Nanobody design against a Bacteroidota glyoxalase superfamily protein

The surface this nanobody covers is mostly beta strand, with a loop at its border, and it mixes exposed hydrophobic side chains with glutamates and histidines. It belongs to a Bacteroidota protein of the glyoxalase/bleomycin resistance protein/dioxygenase superfamily. All structures here are models, and each gain or loss in binding is a computed prediction that no measurement has checked.

Target sequence: MTFRYARHTTDLKRIEKFYTEIVGLQKLGSFEAHEEYDGIFLGIPGLDWHLEFTVSPEKPHSKFDEDDILVFYKDSPAELASMRSIIERHHIPFETPKNPYWSRYGLMISDPDGYKIMFALKHQS

Starting nanobody: QVQLVESGGGLAQAGGSLRLSCAASGRTSSLKAVAWFRQPPGKEREFVAAGTWNGIITYYADSVKGRFTISRDNAKNTVYLQMNSLKPEDTAVYYCAANTDFFSSREKNYDYWGQGTQVTVSS

Folding the sequences together gives this model.
Amino acid sequence: MTFRYARHTTDLKRIEKFYTEIVGLQKLGSFEAHEEYDGIFLGIPGLDWHLEFTVSPEKPHSKFDEDDILVFYKDSPAELASMRSIIERHHIPFETPKNPYWSRYGLMISDPDGYKIMFALKHQS
Amino acid sequence: QVQLVESGGGLAQAGGSLRLSCAASGRTSSLKAVAWFRQPPGKEREFVAAGTWNGIITYYADSVKGRFTISRDNAKNTVYLQMNSLKPEDTAVYYCAANTDFFSSREKNYDYWGQGTQVTVSS
């Protein structure tokens, strides 16, 4: 099964920079001006999931809840520690998850549009 | 070096189907993206379809969406363009293009190009 998360945004360059430089995704493709939409595809080559961000002349109308979270699982404590260092170098503040389930197991930040991103260990015991 | 060779062009009737092939040779393991462009008679070359070389992501021009499909044969380093419900407006020389980075709707993003194959759709 292939999974795509598609979201409307205001600034493709700012979104691309965040998800490539902070989250560590790669640009997989882009398109321009098809029915007034420009867009980019971000992900990890060879995986069955990816993100799509688009802009159009109309600005996004979406609202988000503090419990609306994208979670990126890391395979090891070393990978999570590397993520922490990247976030700190870019001066991005860590946030406290509203749902206490998440408060012990990872790092939460906001993306440029204010959506919550969590980095967590895949296996914790 | 990568070389691309298109094949499968020819004559079709409106409503018919054709499948174009783009066979890659040389240092193909570095390829990450593929696209199809076409040049109608007397017009500039235009975007048709693109995607990741492994076929996980595909993107289509509005004029061909739902009618054309990119597919791949892993064993043959070959990418296909399945063209269904052909229209006279689909008449063009079709070009396969590839690069080692990411797919795009822009011609300038592609480093490797085939020589083209003629598709003619009669009404």
């Amino acid at each position: 099964m292939t999974f795509r998360y598609a979201r409307h945004t205001t600034d493709l360059k700012r979104i691309e920079k965040f998800y490539t430089e902070i989250v560590g995704l790669q640009k997989l493709g882009s398109f321009e001006a098809h029915e007034e939409y420009d867009g980019i595809f971000l992900g990890i080559p060879g995986l069955d999931w990816h993100l799509e961000f688009t802009v159009s002349p109309e600005k996004p109308h979406s609202k988000f809840d503090e419990d609306d979270i994208l979670v990126f699982y890391k395979d090891s404590p070393a990978e999570l520690a590397s993520m922490r260092s990247i976030i700190e170098r870019h001066h991005i503040p860590f946030e406290t998850p509203k749902n206490p389930y998440w408060s012990r197991y990872g790092l939460m930040i906001s993306d440029p549009d204010g959506y919550k991103i969590m980095f967590a260990l895949k296996h914790q015991s | 070096q990568v070389q691309l060779v298109e094949s499968g062009g020819g004559l079709a009737q409106a409503g018919g189907s054709l499948r174009l092939s783009c066979a890659a040779s040389g240092r193909t393991s570095s390829l990450k993206a593929v696209a199809w462009f076409r040049q109608p008679p007397g017009k500039e070359r235009e975007f048709v379809a693109a995607g990741t070389w492994n076929g996980i992501i595909t993107y289509y021009a509005d004029s061909v969406k739902g009618r054309f499909t990119i597919s791949r044969d892993n064993a043959k380093n070959t990418v296909y363009l399945q063209m269904n419900s052909l229209k006279p407006e689909d008449t063009a020389v079709y070009y396969c293009a590839a690069n080692t980075d990411f797919f795009s709707s822009r011609e300038k993003n592609y480093d490797y190009w085939g020589q083209g194959t003629q598709v003619t759709v009669s009404s």

Numbering runs sequentially along each chain, without an antibody scheme. At the start, the binder's CDR3 lies along target residues K27 to E32. CDR2 covers the target's L28, F31, H34, F41, G46 and H50, while framework residues F47 and D62 sit by the target's H34 and E35, respectively. Each round edits the running best, initially this design, and is compared with it.

Round 1. N54->Y and I57->K are both in CDR2. N54 only grazes the target's G46, whereas I57 rests against the target's L28, F41 and H50. The calculation disfavors the pair, and both are dropped. The variant has no reliable pose, so its contacts cannot be read. A charged lysine may suit that largely hydrophobic patch poorly, though the bulky tyrosine could also be responsible.

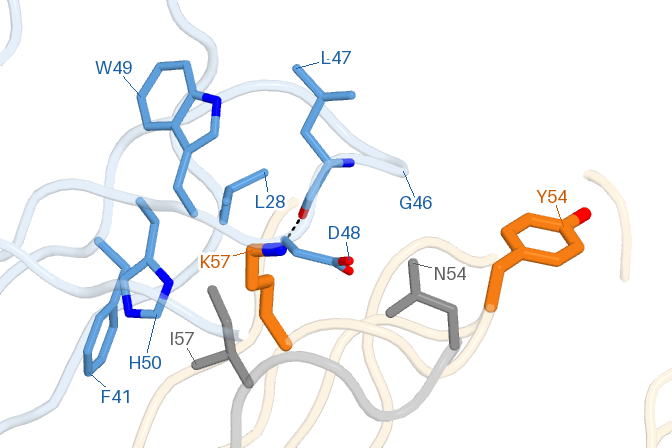
Binder edits I57->K and N54->Y by target L28, F41, G46 and H50, with old side chains gray, new ones orange and target residues blue. Each close-up shows one of several predicted models, with close polar atoms joined by dashes; the text counts only contacts that most of the models share.

Round 2. I56->Y enlarges a CDR2 residue touching the target's G46, and F103->I changes a CDR3 residue that lies on the target's L28, G29 and F41 and makes backbone-to-backbone hydrogen bonds with L28 and S30. The modelled interaction gets much weaker, and neither edit is kept. No dependable placement emerges. Isoleucine may fail to cover the surface that the flat ring covers, but the edits are not separated.

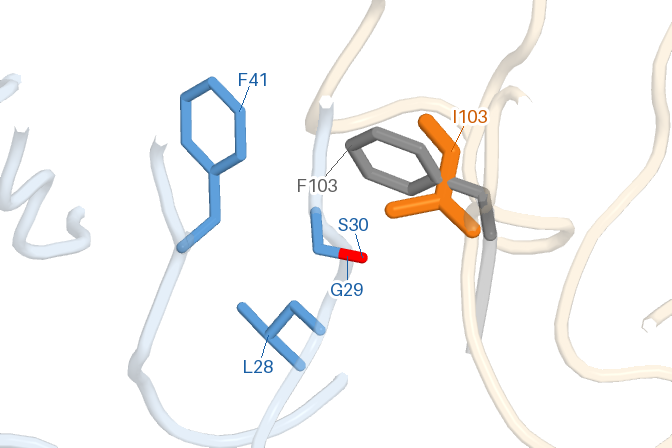
Binder edit F103->I, laid onto the earlier design's pose, with target L28, G29, S30 and F41.

Round 3. F102->M and R106->K fall in CDR3, where F102 lies across the target's K27, L28 and G29 and R106 forms a salt bridge with the target's E32. Together they are disfavored by the calculation and set aside. The binder's position becomes uncertain. Hydrophobicity and charge are conserved, so side-chain shape may matter at one or both sites.

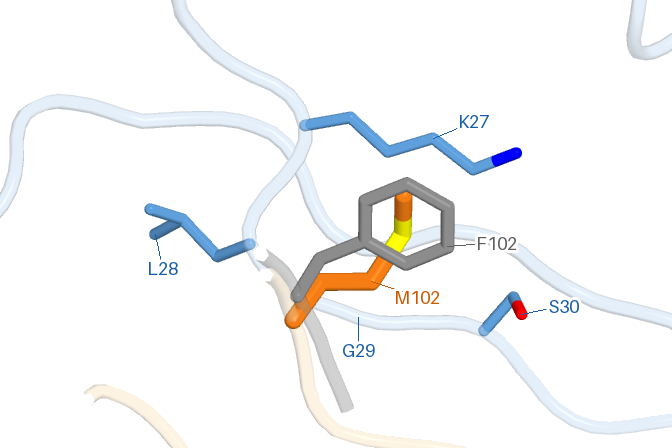
Binder edit F102->M beside target K27, L28, G29 and S30.

Round 4. T52->S trims a CDR2 residue that brushes the target's L28, and R106->K again alters the partner of the target's E32. The result is a weaker modelled interaction, leaving the running best unchanged. K106 keeps the salt bridge, but S52 has no steady contact and the binder's I56 leaves the target's G46. These small changes do not clearly explain the loss, though they show that retaining the bridge is not enough to prevent it.

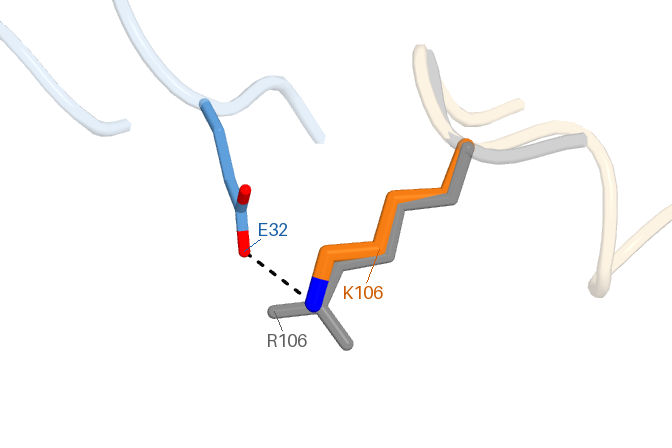
Binder edit R106->K next to target E32.

Round 5. I56->G removes the side chain that meets the target's G46, while Y110->F takes the hydroxyl from a CDR3 residue with no steady target contact. The calculation strongly disfavors this combination, which is discarded. It yields no trustworthy pose. Glycine could loosen CDR2, or the hydroxyl could support the shape of CDR3, and the contacts cannot decide between these.

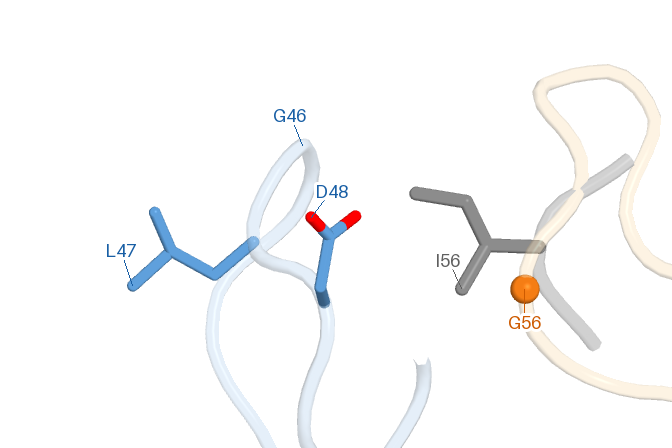
Binder edit I56->G near target G46, L47 and D48.

Round 6. I57->D puts an acid where isoleucine meets the target's L28, F41 and H50, and F102->G removes the ring lying over the target's K27 to G29. The modelled interaction weakens sharply, so the starting design stays. The variant cannot be placed with any certainty. Each edit gives up hydrophobic contact, and burying aspartate would probably add the cost of stripping its water.

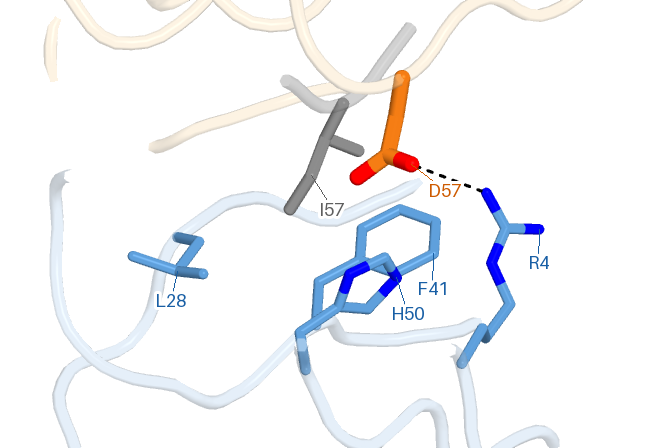
Binder edit I57->D among target R4, L28, F41 and H50.

Round 7. F103->M is made alone, at the residue that covers the target's L28, G29 and F41 and pairs with the backbone of L28 and S30. It is heavily disfavored by the calculation and is not kept. The model no longer settles on a pose, and here the loss belongs to one edit. Methionine can make the same backbone bonds in principle, so the rigid ring probably supplies the fit that holds them in place.

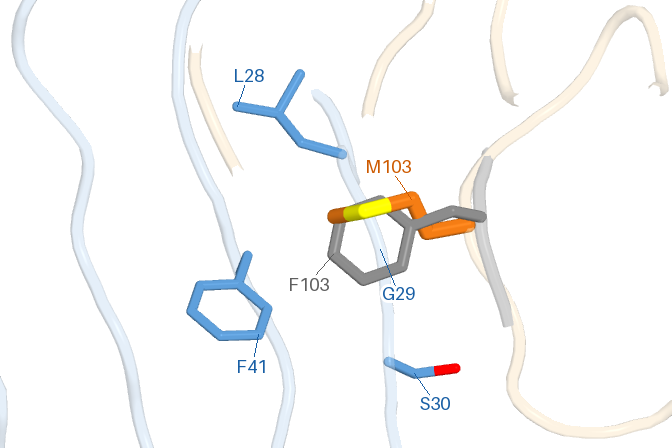
Binder edit F103->M, overlaid on the earlier design's pose, with target L28, G29, S30 and F41.

Round 8. F103->L replaces the same ring over the target's L28, G29 and F41, and S105->K lengthens a small CDR3 residue touching the target's F31. A much weaker modelled interaction follows, and both edits are dropped. No credible pose is found. The result fits a need for the ring at 103, although lysine could be disruptive in its own right.

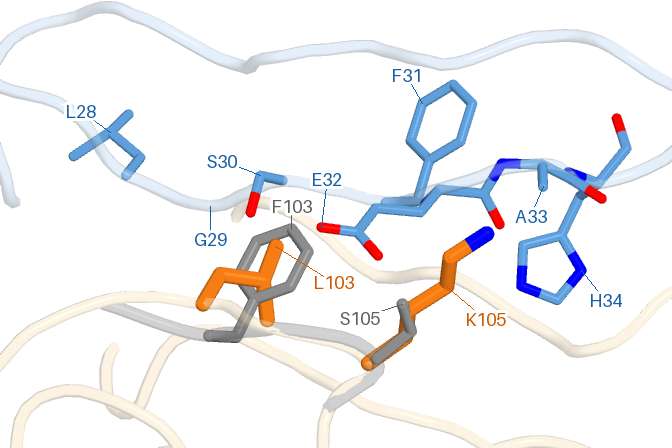
Binder edits F103->L and S105->K, placed on the earlier design's pose, along target L28 to H34.

Round 9. I57->V shortens the side chain on the target's L28, F41 and H50, and Y59->E replaces a CDR2 ring resting on the target's F31 and H34. The calculation has no clear preference, and the running best stands. V57 keeps F41 and H50 but loses L28. E59 touches F31 and F41 and forms a salt bridge with the target's R4, which also hydrogen bonds to the backbone of the binder's T58. However, E59 loses H34 and sits near the target's like-charged E52, so gains and losses plausibly cancel.

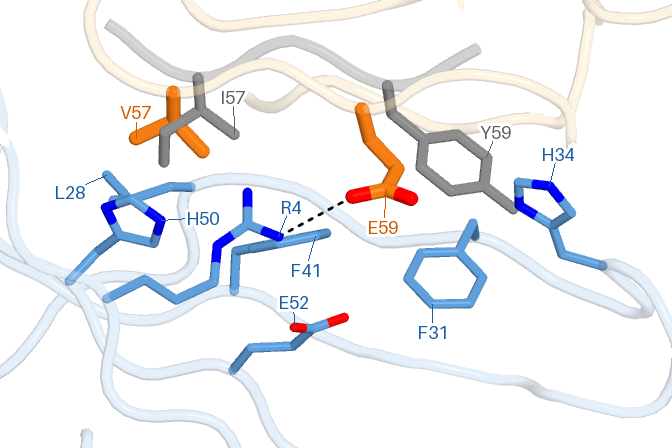
Binder edits I57->V and Y59->E with target R4, L28, F31, H34, F41, H50 and E52.

Round 10. S105->N is a single edit of the serine that touches the target's F31. The modelled interaction gets stronger, and this variant becomes the running best. N105 keeps the F31 contact and adds a hydrogen bond to the backbone of the target's E32. Its amide likely reaches a backbone group that the shorter serine cannot.

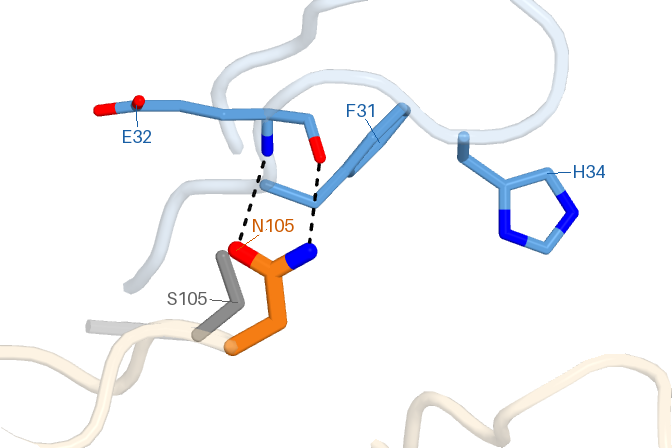
Binder edit S105->N beside target F31, E32 and H34.

Round 11. N105->K exchanges that amide, with its F31 contact and bond to the target's E32 backbone, for a long cationic chain. The calculation disfavors it by a wide margin, so N105 stays. The pose becomes unreliable. Despite the target's nearby glutamates, this position seems to need a compact polar group more than a positive charge, which may also account for part of the loss in round 8.

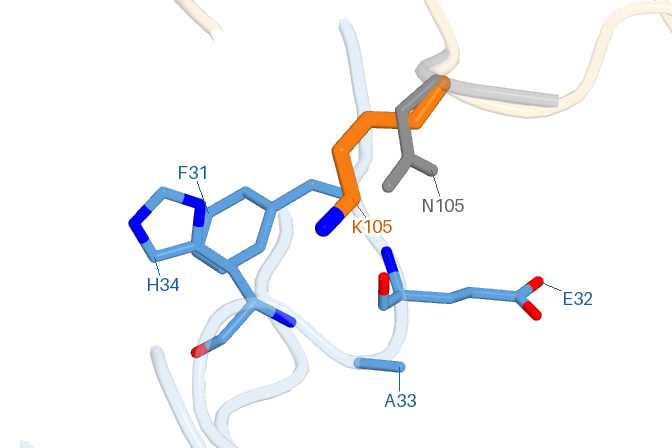
Binder edit N105->K, set on the earlier design's pose, with target F31, E32, A33 and H34.

Round 12. F102->L swaps the ring lying on the target's K27, L28 and G29 for a smaller aliphatic group. The modelled interaction becomes far weaker, and F102 is retained. The variant lacks a well-defined placement. Because glycine has no side chain, this stretch of strand may offer a shallow surface that a flat ring covers especially well.

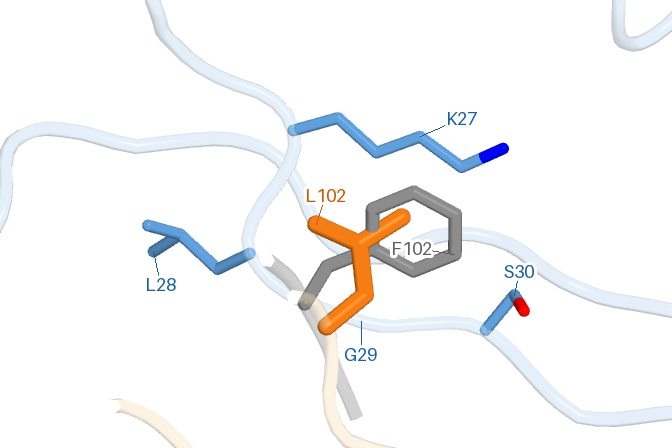
Binder edit F102->L over target K27, L28, G29 and S30.

Round 13. N54->G removes a CDR2 side chain in marginal contact with the target's G46. The modelled interaction is essentially unchanged, and the edit is not adopted. G54 makes no steady contact, which suggests that the asparagine contributes little at this edge of the site.

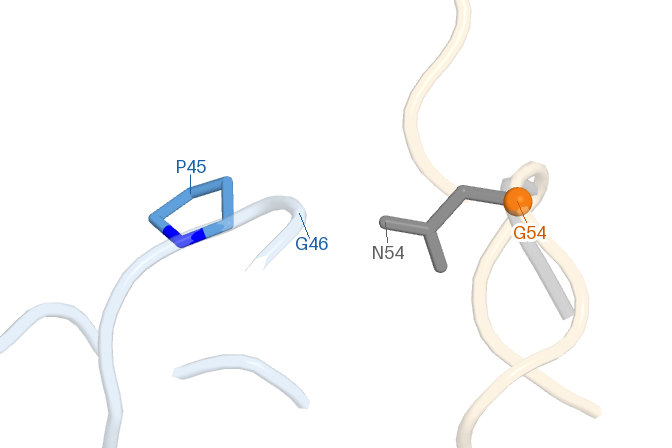
Binder edit N54->G near target P45 and G46.

Round 14. N105->I puts a branched hydrophobic residue where asparagine touches the target's F31 and bonds to the E32 backbone. This is strongly disfavored by the calculation and goes no further. No dependable pose remains. Serine is tolerated without that bond, so its loss is unlikely to be the whole explanation. Isoleucine may also crowd the strand or bury polar backbone groups without satisfying them.

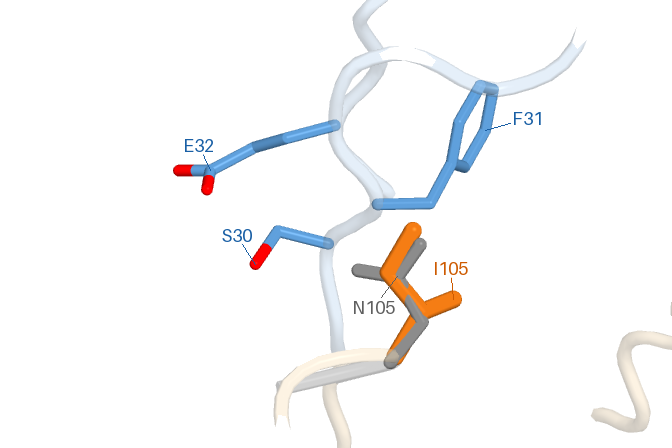
Binder edit N105->I by target S30, F31 and E32.

Round 15. Y59->P replaces a tyrosine that, in the running best, touches the target's F31 and H34 and hydrogen bonds to H34. It comes with F102->M, at the ring over the target's K27 to G29. The modelled interaction gets weaker, and neither is carried forward. P59 retains only F31, which the binder's F47 now also touches. The target's L28 loses both residue 102 and the binder's I57, and the binder's I56 leaves G46. Thinner coverage of L28 and H34 is a plausible cause, though the edits' shares are unknown.

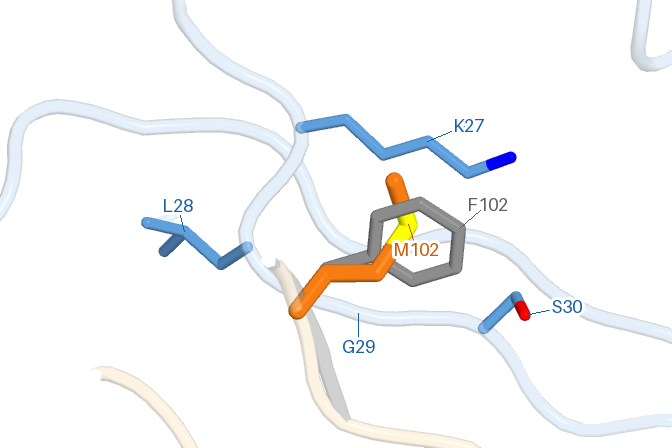
Binder edit F102->M against target K27, L28, G29 and S30.

Round 16. I56->F adds a ring by the target's G46, and F102->I removes the one on the target's K27, L28 and G29. The calculation disfavors the exchange, so the running best holds. Both new residues keep their predecessors' partners. The binder's I57 loses the target's F41 while Y59 gains it, D62 meets the target's H34, and the T58 backbone bonds to the target's R4. This rearrangement may reflect a poorer fit, but the contacts explain neither the loss nor why isoleucine at 102 keeps a pose here when leucine does not.

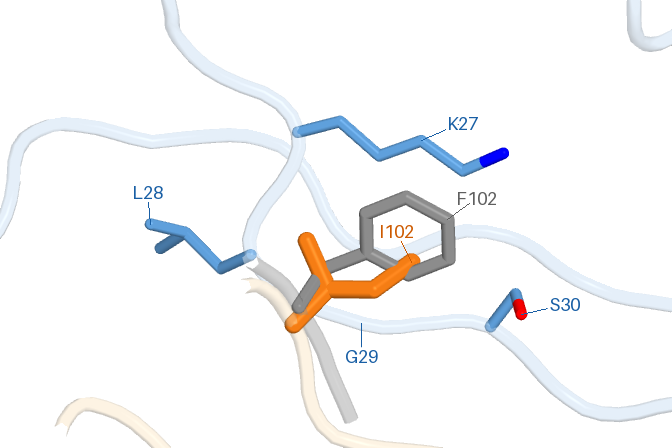
Binder edit F102->I with target K27, L28, G29 and S30.

Round 17. S104->D changes a CDR3 residue that skims the target's S30, and R106->H replaces the arginine salt-bridged to the target's E32. The pair is favored by the calculation and becomes the running best, alongside N105. D104 rests more fully on S30, and H106 touches E32 and hydrogen bonds to it. The binder's I56 loses G46, F102 loses G29, and D62 now lies near the target's E36 instead of E35. A closer polar fit along the strand may outweigh the lost salt bridge, but neither edit can be credited alone.

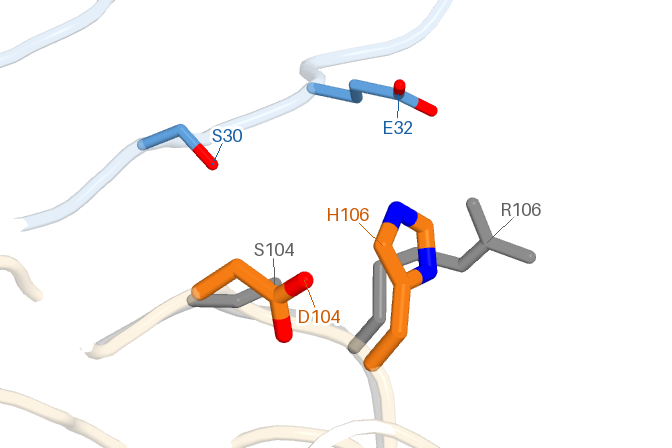
Binder edits R106->H and S104->D beside target S30 and E32.

Round 18. F102->V and F103->S remove both CDR3 rings, the first on the target's K27 and L28, the second on L28, G29 and F41 with backbone bonds to L28 and S30. The modelled interaction is greatly weakened, and both edits are rejected. The binder has no reliable placement, suggesting that the neighboring polar contacts cannot make up for the missing hydrophobic cover.

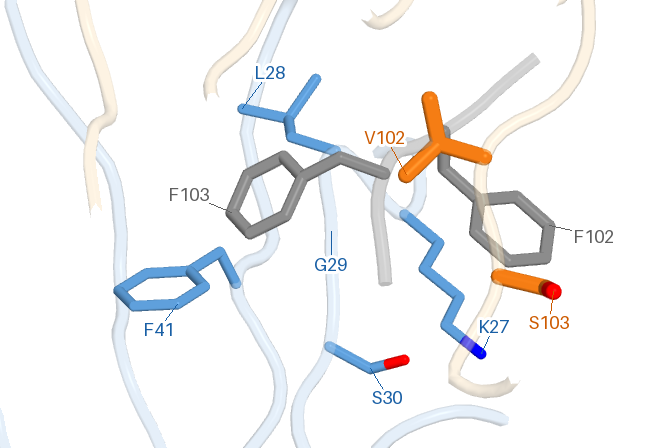
Binder edits F103->S and F102->V, superimposed on the earlier design's pose, with target K27 to S30 and F41.

The best design overall comes from round 17 and carries S104->D, S105->N and R106->H. Its modelled interaction is far stronger than that of the start, and its interface is predicted with confidence.

Final nanobody: QVQLVESGGGLAQAGGSLRLSCAASGRTSSLKAVAWFRQPPGKEREFVAAGTWNGIITYYADSVKGRFTISRDNAKNTVYLQMNSLKPEDTAVYYCAANTDFFDNHEKNYDYWGQGTQVTVSS

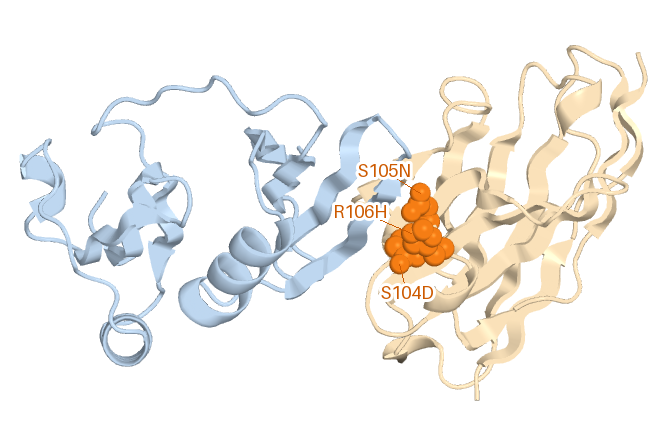
The whole final complex, with the target pale blue, the binder pale orange and side chains that differ from the start as orange spheres.

Against this target, the predictions favor a CDR3 that follows the strand from K27 to E32, with aromatic residues followed by compact polar ones. Binder F103 covers the target's L28, G29 and F41 and pairs with the strand's backbone, while F102 covers K27 and L28. Every variant lacking either ring is disfavored, including single edits at each. Asparagine is the preferred residue tried at binder position 105, where it touches the target's F31 and bonds to the E32 backbone. Binder D104 and H106 are favored as a pair against the target's S30 and E32, with no salt bridge required.

In CDR2, the predictions support a hydrophobic residue at 57 over the target's L28, F41 and H50, with Y59 on F31, although V57 with E59 does about as well. The binder's N54 appears dispensable. The calculations argue against aliphatic replacements for the CDR3 rings, against lysine or isoleucine at 105 and, on the evidence of paired edits only, against a charge at 57.